Engineer: The target is a bacterial Rrf2 family transcriptional regulator: MLFEVSIVISKTAKHTIAALTFLAELPEGRFAGAADIAEMIDAPPNYLGKLLKTLADVRLVESRKGKAGGFRLTRPPSEISLIEAVEPIEHVSRWSDCFLGRGCCSGDTPCSVHVRWGKVRDAYLDFLKTTSLADLAARGSISAG

The starting design is a 65-residue minibinder: GNERKEILLKIFKYALDEVKKTKDDEDIIKEAEQDFADFVKMIDDPDWSFDDLKLFLNMFIDDYQ

Predicted complex (target, then binder):
């Protein structure tokens, strides 16, 4: 039974995945600028620029100055899992929250909703761990087939 | 409803004012004002969660330290 739940991938995590997938689809050796990425994925441009800087700080992307510069992935898309992609973002913002919006519910007395929520959360985390950026890029290329 | 988002807005405004007080570079101040403008638009969009807005605020603060 699902309703709108905050652990369903956040908008910032969606932007992160979208930006990284766009970079995964670039011809080898190509960089893309933050403004071009923001336009393509329909994100606020200054927000996305700061997001990409955060991803560069954790070495998911690399940046290069100059005319042909911008951002690109540091590793092959097949080597980057979705959990690696969103960990800098989601780990910073909220993975300790319980279903009911309290802080960490990992205390000594979990309620029955907490236990059932844990099962959903664990399945979601497993999906993130076992899915790569290459899986998403291939989906975008052959999803109609 | 919006009480937590209004707190974030006040904090972002304080952080913007601090940038404008401590930086002399017009390009840096212009960029910070553009960041704030994006934040104001994001607060009005219900698809941006409190945690998303808080993350942007943190990225702003980190960039201008």
């Amino acid at each position: 039974m699902l309703f709108e739940v905050s652990i369903v991938i956040s908008k910032t995590a969606k932007h992160t995945i979208a930006a990284l997938t766009f970079l995964a689809e670039l011809p080898e050796g190509r960089f893309a600028g933050a403004a071009d990425i923001a336009e393509m994925i329909d994100a606020p441009p200054n927000y996305l620029g700061k997001l990409l800087k955060t991803l560069a700080d954790v070495r998911l992307v690399e940046s290069r100055k100059g005319k042909a510069g911008g951002f690109r992935l540091t590793r092959p898309p097949s080597e980057i899992s979705l959990i690696e992609a969103v960990e800098p973002i989601e780990h910073v913002s909220r993975w300790s929250d319980c279903f009911l919006g309290r802080g960490c519910c990992s205390g000594d007395t979990p309620c029955s909703v907490h236990v059932r929520w844990g099962k959903v959360r664990d399945a979601y985390l497993d999906f993130l761990k076992t899915t790569s950026l290459a899986d998403l890029a291939a989906r975008g290329s052959i999803s109609a087939g | 409803g919006n009480e937590r988002k209004e707190i974030l807005l006040k904090i972002f405004k304080y952080a913007l004012d601090e940038v404008k007080k401590t930086k002399d570079d017009e390009d840096i101040i212009k960029e910070a004002e553009q960041d704030f403008a994006d934040f104001v638009k994001m607060i009005d969009d219900p698809d941006w969660s409190f945690d998303d807005l808080k993350l942007f605020l943190n990225m702003f603060i980190d960039d201008y330290q």

What does the site look like?

Analyst: All structures and binding effects here are computed predictions, with no experimental measurement behind them. The site is mostly helical. The binder's second helix sets Asp38 and Met42 against the target's Pro44 to Tyr47 stretch, while its Glu31 and Asp35 form salt bridges with target Lys50. In the following binder loop, Trp48 rests against target Lys11, His15, Pro44 and Tyr47. The binder's third helix supplies Asp52, hydrogen-bonded to target Thr12, the hydrophobic Leu55, Phe56 and Met59, and Asp63, which pairs with target Lys50 and Lys53.

Engineer: Were the binder to carry D52L, how would it fare against the starting design?

Analyst: Likely far worse. Binder Asp52 lies against target Lys11 and hydrogen-bonds to both the backbone and side chain of Thr12. Leucine is similar in size, but its side chain cannot make those bonds, which may be why the variant has no reliable pose.

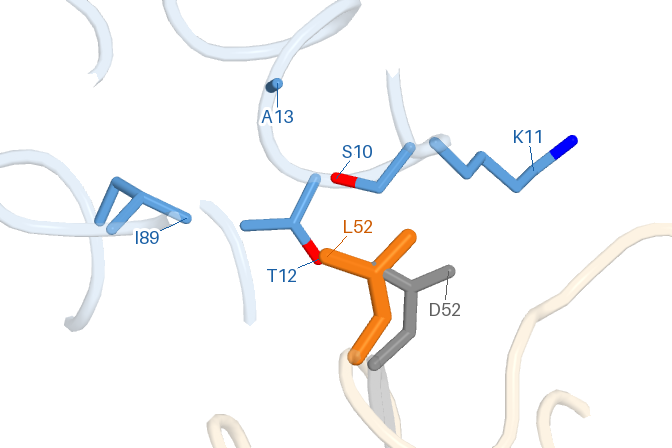
D52L laid onto the earlier pose, with the old side chain gray, the new one orange, and target residues including Lys11 and Thr12 blue. Here and below, any dashes link polar atoms that lie close in one sampled model; some don't hold up in repeat predictions, and the text doesn't count them.

Engineer: Is the E31K variant likely to gain or lose affinity?

Analyst: Likely to lose it. Binder Glu31 forms a salt bridge with target Lys50, and a lysine would bring like charges together. Repulsion is plausible, though the variant's placement is too uncertain to show it.

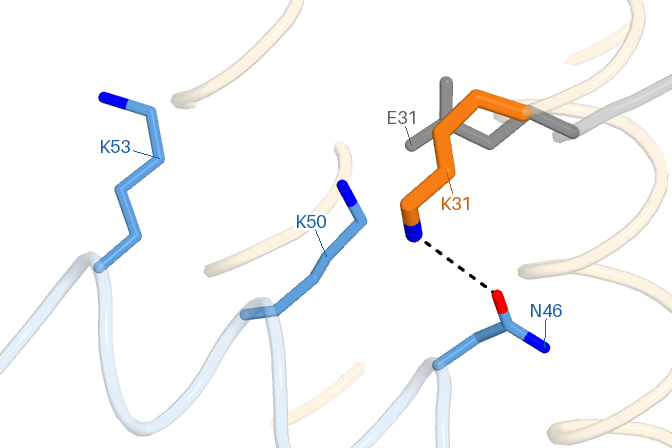
E31K with target Asn46, Lys50 and Lys53.

Engineer: What would you expect D52E+F56A+F60Y to do to binding?

Analyst: Probably weaken it. In the binder's third helix, this lengthens the acid bonded to target Thr12, removes the ring lying on target Tyr47 and Lys50, and adds a hydroxyl to a ring that only grazes Lys50. No clear pose emerges, and the blame cannot be divided.

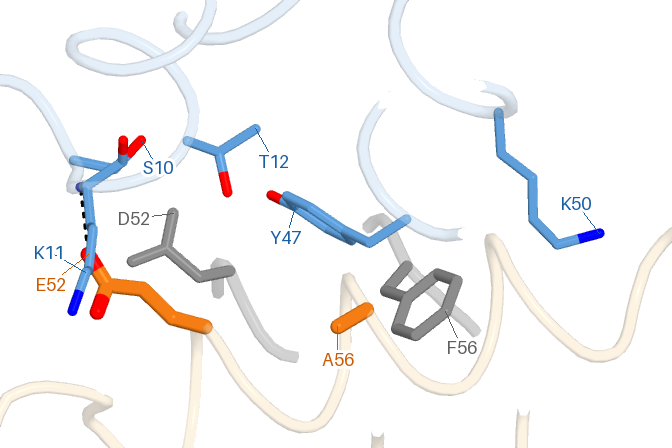
D52E and F56A with target Lys11, Thr12, Tyr47 and Lys50.

Engineer: Is D38H deleterious to binding?

Analyst: Yes, it is predicted to be. Binder Asp38 sits against target Pro44 and Asn46, bonding to the latter's backbone and side chain. A target helix begins here, and exposed backbone amides at helix starts generally welcome a small acid. Histidine is bulkier and mostly neutral, and the variant finds no convincing placement.

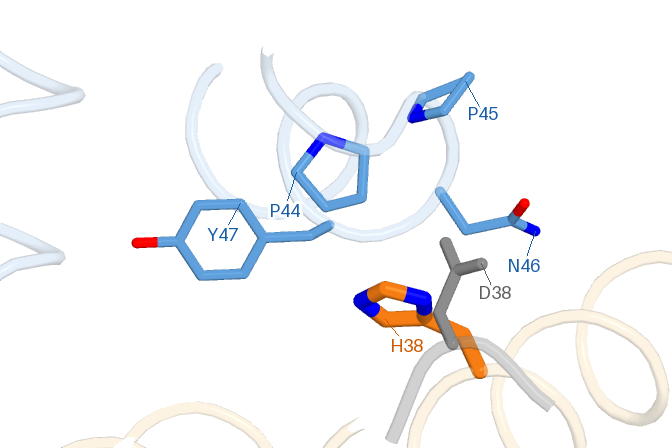
D38H with target Pro44, Pro45, Asn46 and Tyr47.

Engineer: Predict the consequence of D47V for target engagement.

Analyst: Probably weaker engagement. Asp47, in the binder's loop, only brushes target Lys11, so the contacts do little to explain why the pose becomes uncertain. Valine might remove a loose electrostatic attraction or suit the loop's shape less well.

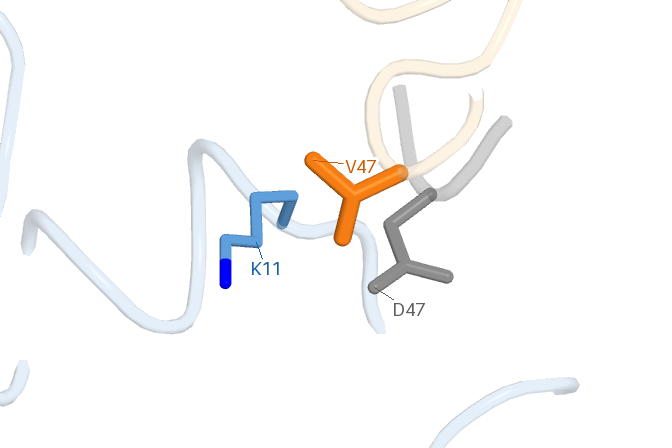
D47V with target Lys11.

Engineer: What is the impact of D35V+D51E+F60Y on binding strength?

Analyst: Predicted strength drops sharply. Valine cannot keep binder Asp35's salt bridge with target Lys50, whereas binder Asp51 has no lasting contact and Phe60 hardly any. That makes D35V the natural suspect, but it is not isolated, and there is no dependable pose to inspect.

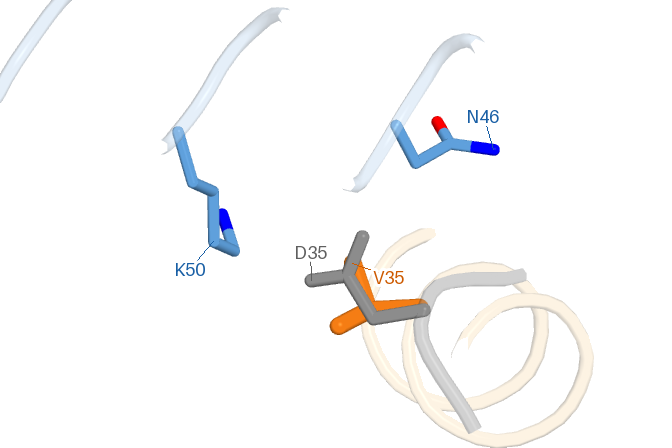
D35V laid onto the earlier pose, with target Asn46 and Lys50.

Engineer: How would the binder fare with W48Y?

Analyst: Likely far better, and this becomes the best design so far. Tyrosine keeps the tryptophan's packing against target Lys11, His15 and Tyr47, gives up Pro44, and adds a hydrogen bond to His15. Binder Asp47 also gains a salt bridge with target Lys11, while binder Asp38 loses its bond to the side chain of target Asn46. A smaller ring with a polar tip seems to seat the loop better.

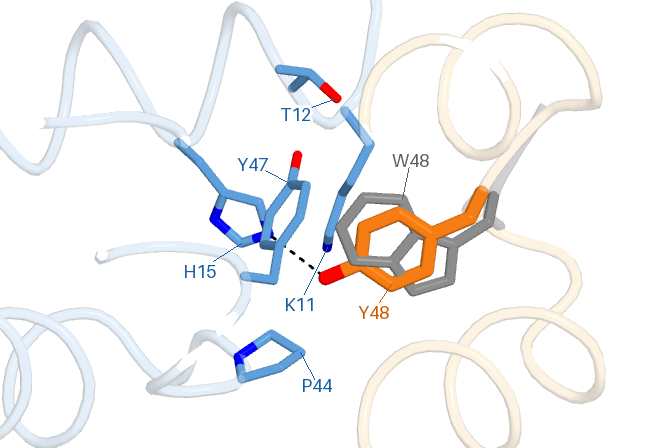
W48Y with target Lys11, His15, Pro44 and Tyr47.

Engineer: With Tyr48 carried forward, does F56G gain or lose affinity?

Analyst: It is likely to lose a great deal. Binder Phe56 covers target Tyr47 and Lys50, whereas glycine scarcely reaches Tyr47, and binder Tyr48 loses its hold on that residue too. Glycine probably leaves a gap and may also loosen the third helix.

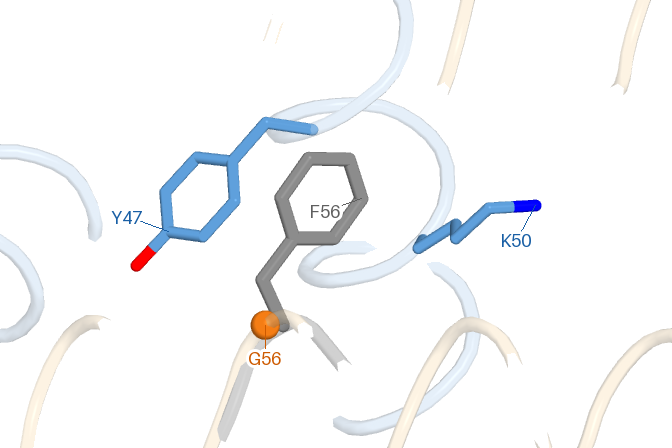
F56G with target Tyr47 and Lys50.

Engineer: What should D52Y do to the strength of binding, if anything?

Analyst: Probably weaken it severely. The binder gives up the carboxylate that bonds to target Thr12 and its backbone, and no trustworthy pose remains. Taken with leucine, this suggests the spot needs a compact hydrogen-bond acceptor, which a hydroxyl on a long ring cannot imitate.

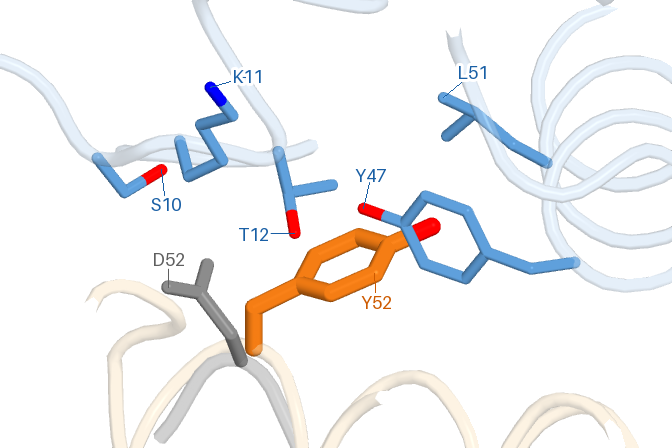
D52Y laid onto the earlier pose, with target Lys11, Thr12, Tyr47 and Leu51.

Engineer: Does D35Y harm binding?

Analyst: Yes, the predicted harm is large. In the best design so far, Asp35 hydrogen-bonds to target Asn46 and pairs with target Lys50. Tyrosine lies against both but makes neither polar interaction. Although binder Asp38 regains its bond to Asn46, packing appears a poor exchange for the charge pair.

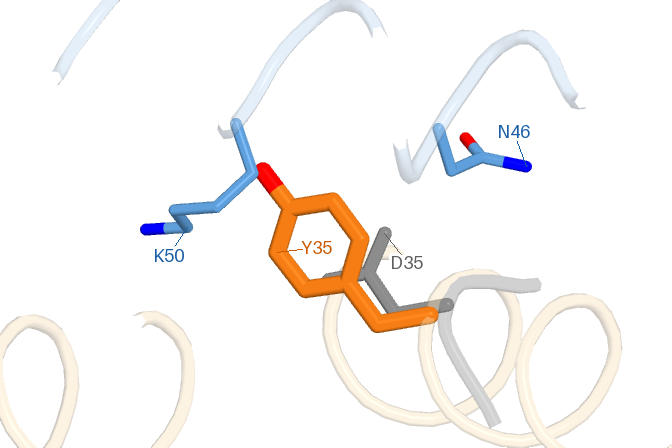
D35Y with target Asn46 and Lys50.

Engineer: What follows for engagement from D38Q?

Analyst: It probably weakens. Like the aspartate, glutamine touches target Pro44 and bonds to the backbone of Asn46 and Tyr47, and it adds packing on Pro45 and Asn46 and a bond to the Asn46 side chain. Elsewhere, binder Asp52 gains a backbone hydrogen bond with target Tyr47, and binder Asp63 stops packing against target Lys50. These contacts do not readily explain the loss, but the missing charge might.

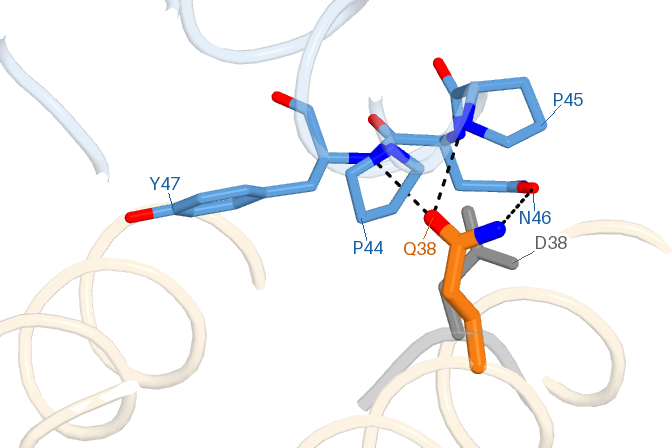
D38Q with target Pro44, Pro45, Asn46 and Tyr47.

Engineer: Identify the impact of L55D on binding strength.

Analyst: Computed strength is about the same, and the substitution is not kept. Binder Leu55 rests on target Thr12 and Ile89, which aspartate only skims. Binder Asp38 gains a bond to target Asn46 and binder Tyr64 meets target Lys50, while binder Tyr48 leaves target Tyr47. Either the leucine contributes little or these shifts compensate.

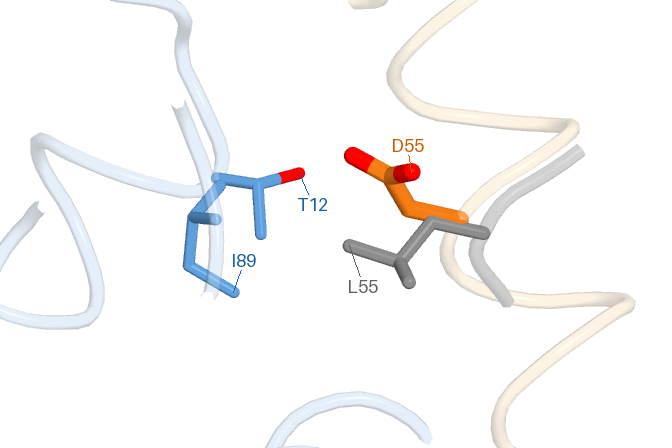
L55D with target Thr12 and Ile89.

Engineer: How would Y48Q compare with the best design so far?

Analyst: Likely far worse. Binder Tyr48 fits against target Lys11, His15 and Tyr47 and bonds to His15. Glutamine can hydrogen-bond too, yet gives no settled pose, suggesting that the aromatic ring matters.

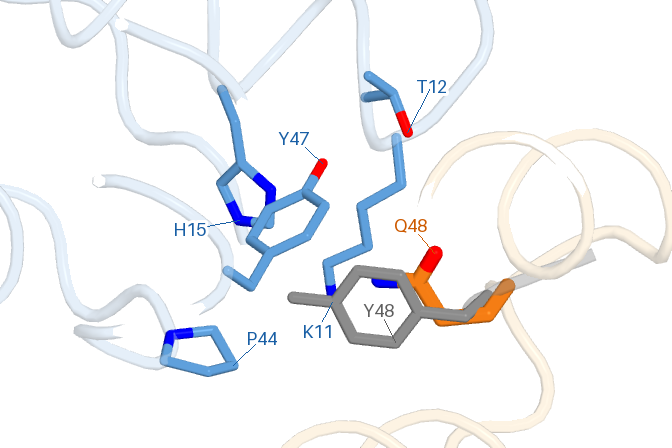
Y48Q with target Lys11, His15, Pro44 and Tyr47.

Engineer: Would M59L gain or lose affinity?

Analyst: It is likely to gain, making it the best design so far. Binder Met59 touches target Tyr47, Lys50 and Leu51, while leucine keeps only Lys50. Binder Tyr48 and Asp63 also lose packing, on target Tyr47 and Lys50 respectively, and binder Asp52 now sits near the like-charged target Glu90. The contacts do not account for the gain, though leucine's lower flexibility could help.

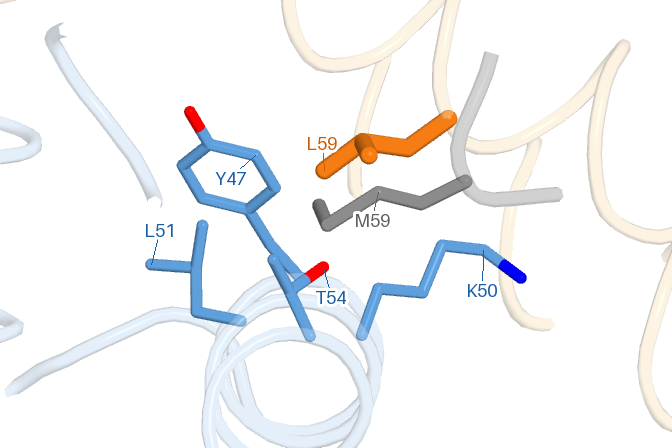
M59L with target Tyr47, Lys50, Leu51 and Thr54.

Engineer: On top of W48Y+M59L, what would you expect R4E+E31D+Q34K to do to binding?

Analyst: Probably weaken it. Binder position 4 has no lasting target contact either way, position 31 loses its faint touch on target Asn46, and position 34 keeps one. A hydrogen bond to Asn46 passes from binder Asp35 to Asp38. None of this points to a clear cause.

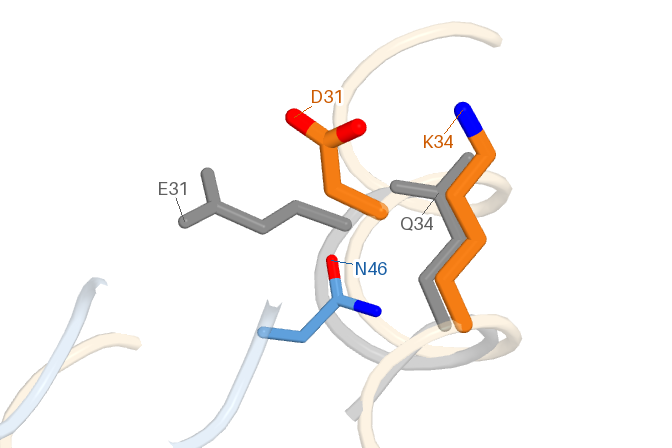
Q34K and E31D with target Asn46.

Engineer: Is E31L+D38Y+D52T deleterious?

Analyst: Yes, strongly so in the prediction. Binder Glu31 is marginal by now, but Asp38 grips the backbone of target Asn46 and Tyr47, and binder Asp52 holds target Thr12. Replacing both aspartates plausibly explains the lack of a credible pose, although the individual effects cannot be separated.

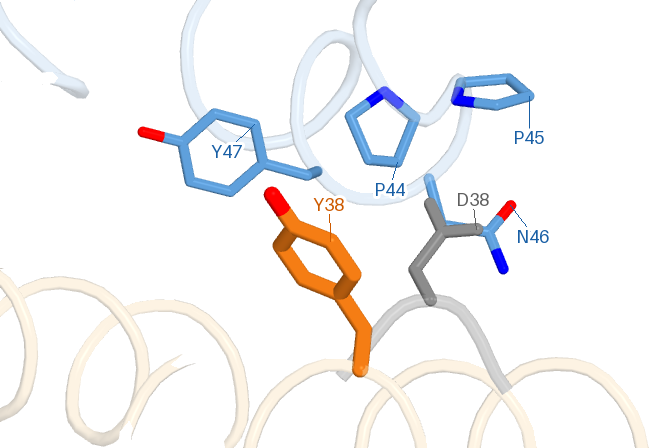
D38Y with target Pro44, Pro45, Asn46 and Tyr47.

Engineer: Predict what D38W means for engagement.

Analyst: Probably much weaker engagement. Tryptophan spreads over target Pro44, Pro45 and Asn46 and bonds to the Asn46 side chain, but loses the aspartate's bonds to the backbone of Asn46 and Tyr47. As with histidine and glutamine, a larger, uncharged residue seems unable to replace a small acid at this helix start.

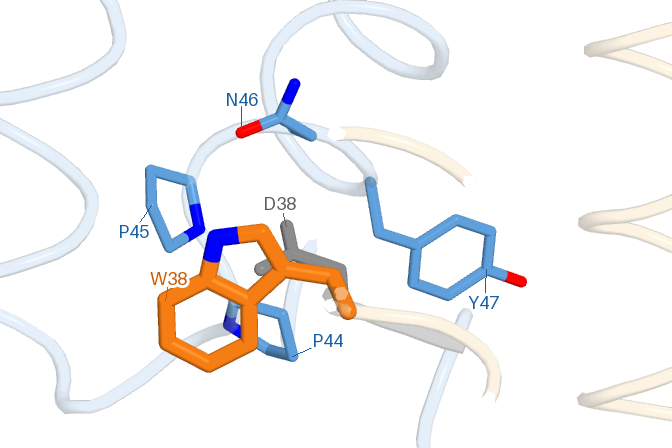
D38W with target Pro44, Pro45, Asn46 and Tyr47.

Engineer: How does A15R+K41E+D47E affect binding strength?

Analyst: Modelled strength increases, and all three are carried forward. Binder Glu47 keeps the aspartate's salt bridge with target Lys11, without its packing. Binder positions 15 and 41, in the first and second helices, make no stable target contact before or after. The bond to target Asn46 moves from binder Asp35 to Asp38. The contacts leave the gain unexplained, and no single substitution can take credit.

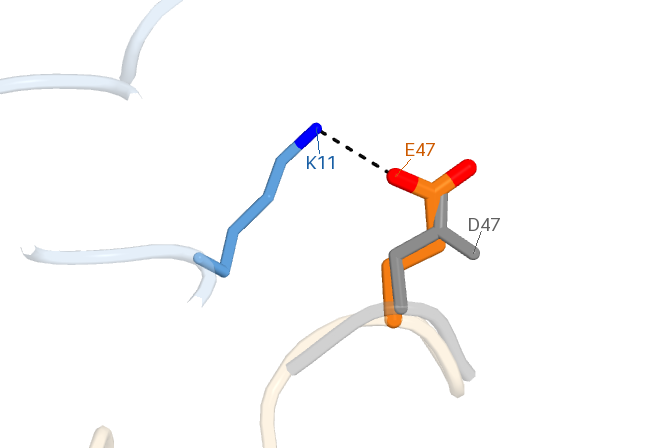
D47E with target Lys11.

Engineer: Were that design to carry K21A+Q34K+F36Y, how would it fare?

Analyst: Likely worse. Binder positions 21 and 36 have no persistent target contact, and position 34 still only grazes target Asn46. That asparagine gains bonds from binder Glu31 and Asp35 and loses one from Asp38, which offers no obvious explanation. Q34K has appeared in two losing variants, but never alone.

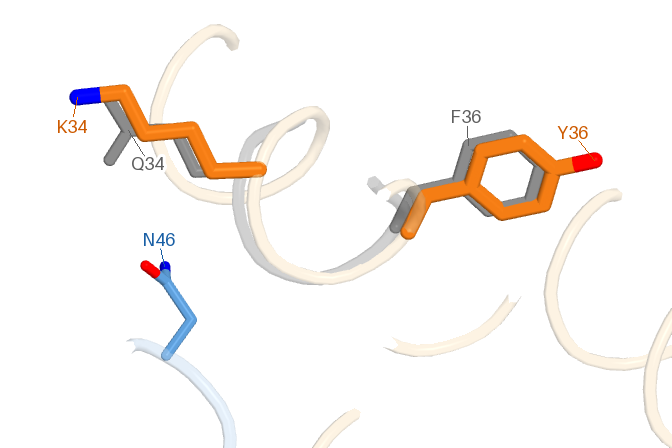
Q34K and F36Y with target Asn46.

Engineer: Which design comes out best overall?

Analyst: The one with A15R+K41E+D47E+W48Y+M59L, which has a confidently modelled interface and is predicted to bind far better than the start. Its sequence is: GNERKEILLKIFKYRLDEVKKTKDDEDIIKEAEQDFADFVEMIDDPEYSFDDLKLFLNLFIDDYQ

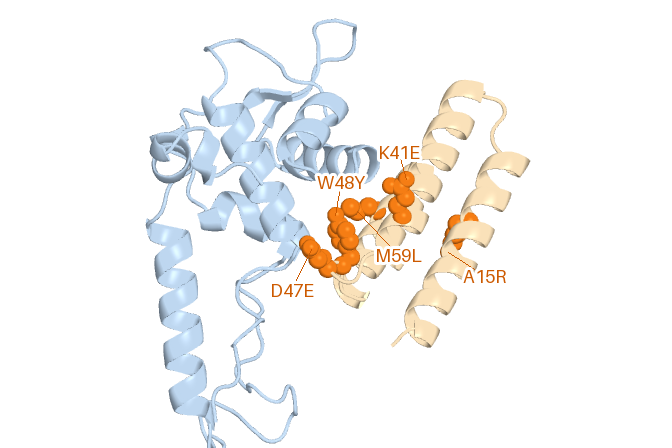
The final complex, with the target pale blue, the binder pale orange, and side chains that differ from the start as orange spheres.

Engineer: What does this target want from a binder?

Analyst: The predictions favor short acids where the target offers backbone hydrogen bonds: binder Asp38 at target Asn46 and Tyr47, and binder Asp52 at target Thr12. They also favor acids facing the lysines, with binder Asp35 at target Lys50 and an acid at binder position 47 for target Lys11.

For packing, they favor tyrosine at binder position 48, which both lies against and bonds to target His15, binder Phe56 over target Tyr47 and Lys50, and leucine over methionine at binder position 59. Binder Met42 and Asp63 also sit in the interface but are never varied, while position 55 tolerates aspartate.

They argue against replacing the key acids with neutral or bulky residues, reversing the charge at binder position 31, or removing the rings at 48 and 56. Extra contact alone does not reliably improve predicted binding, especially when it costs a well-placed negative charge.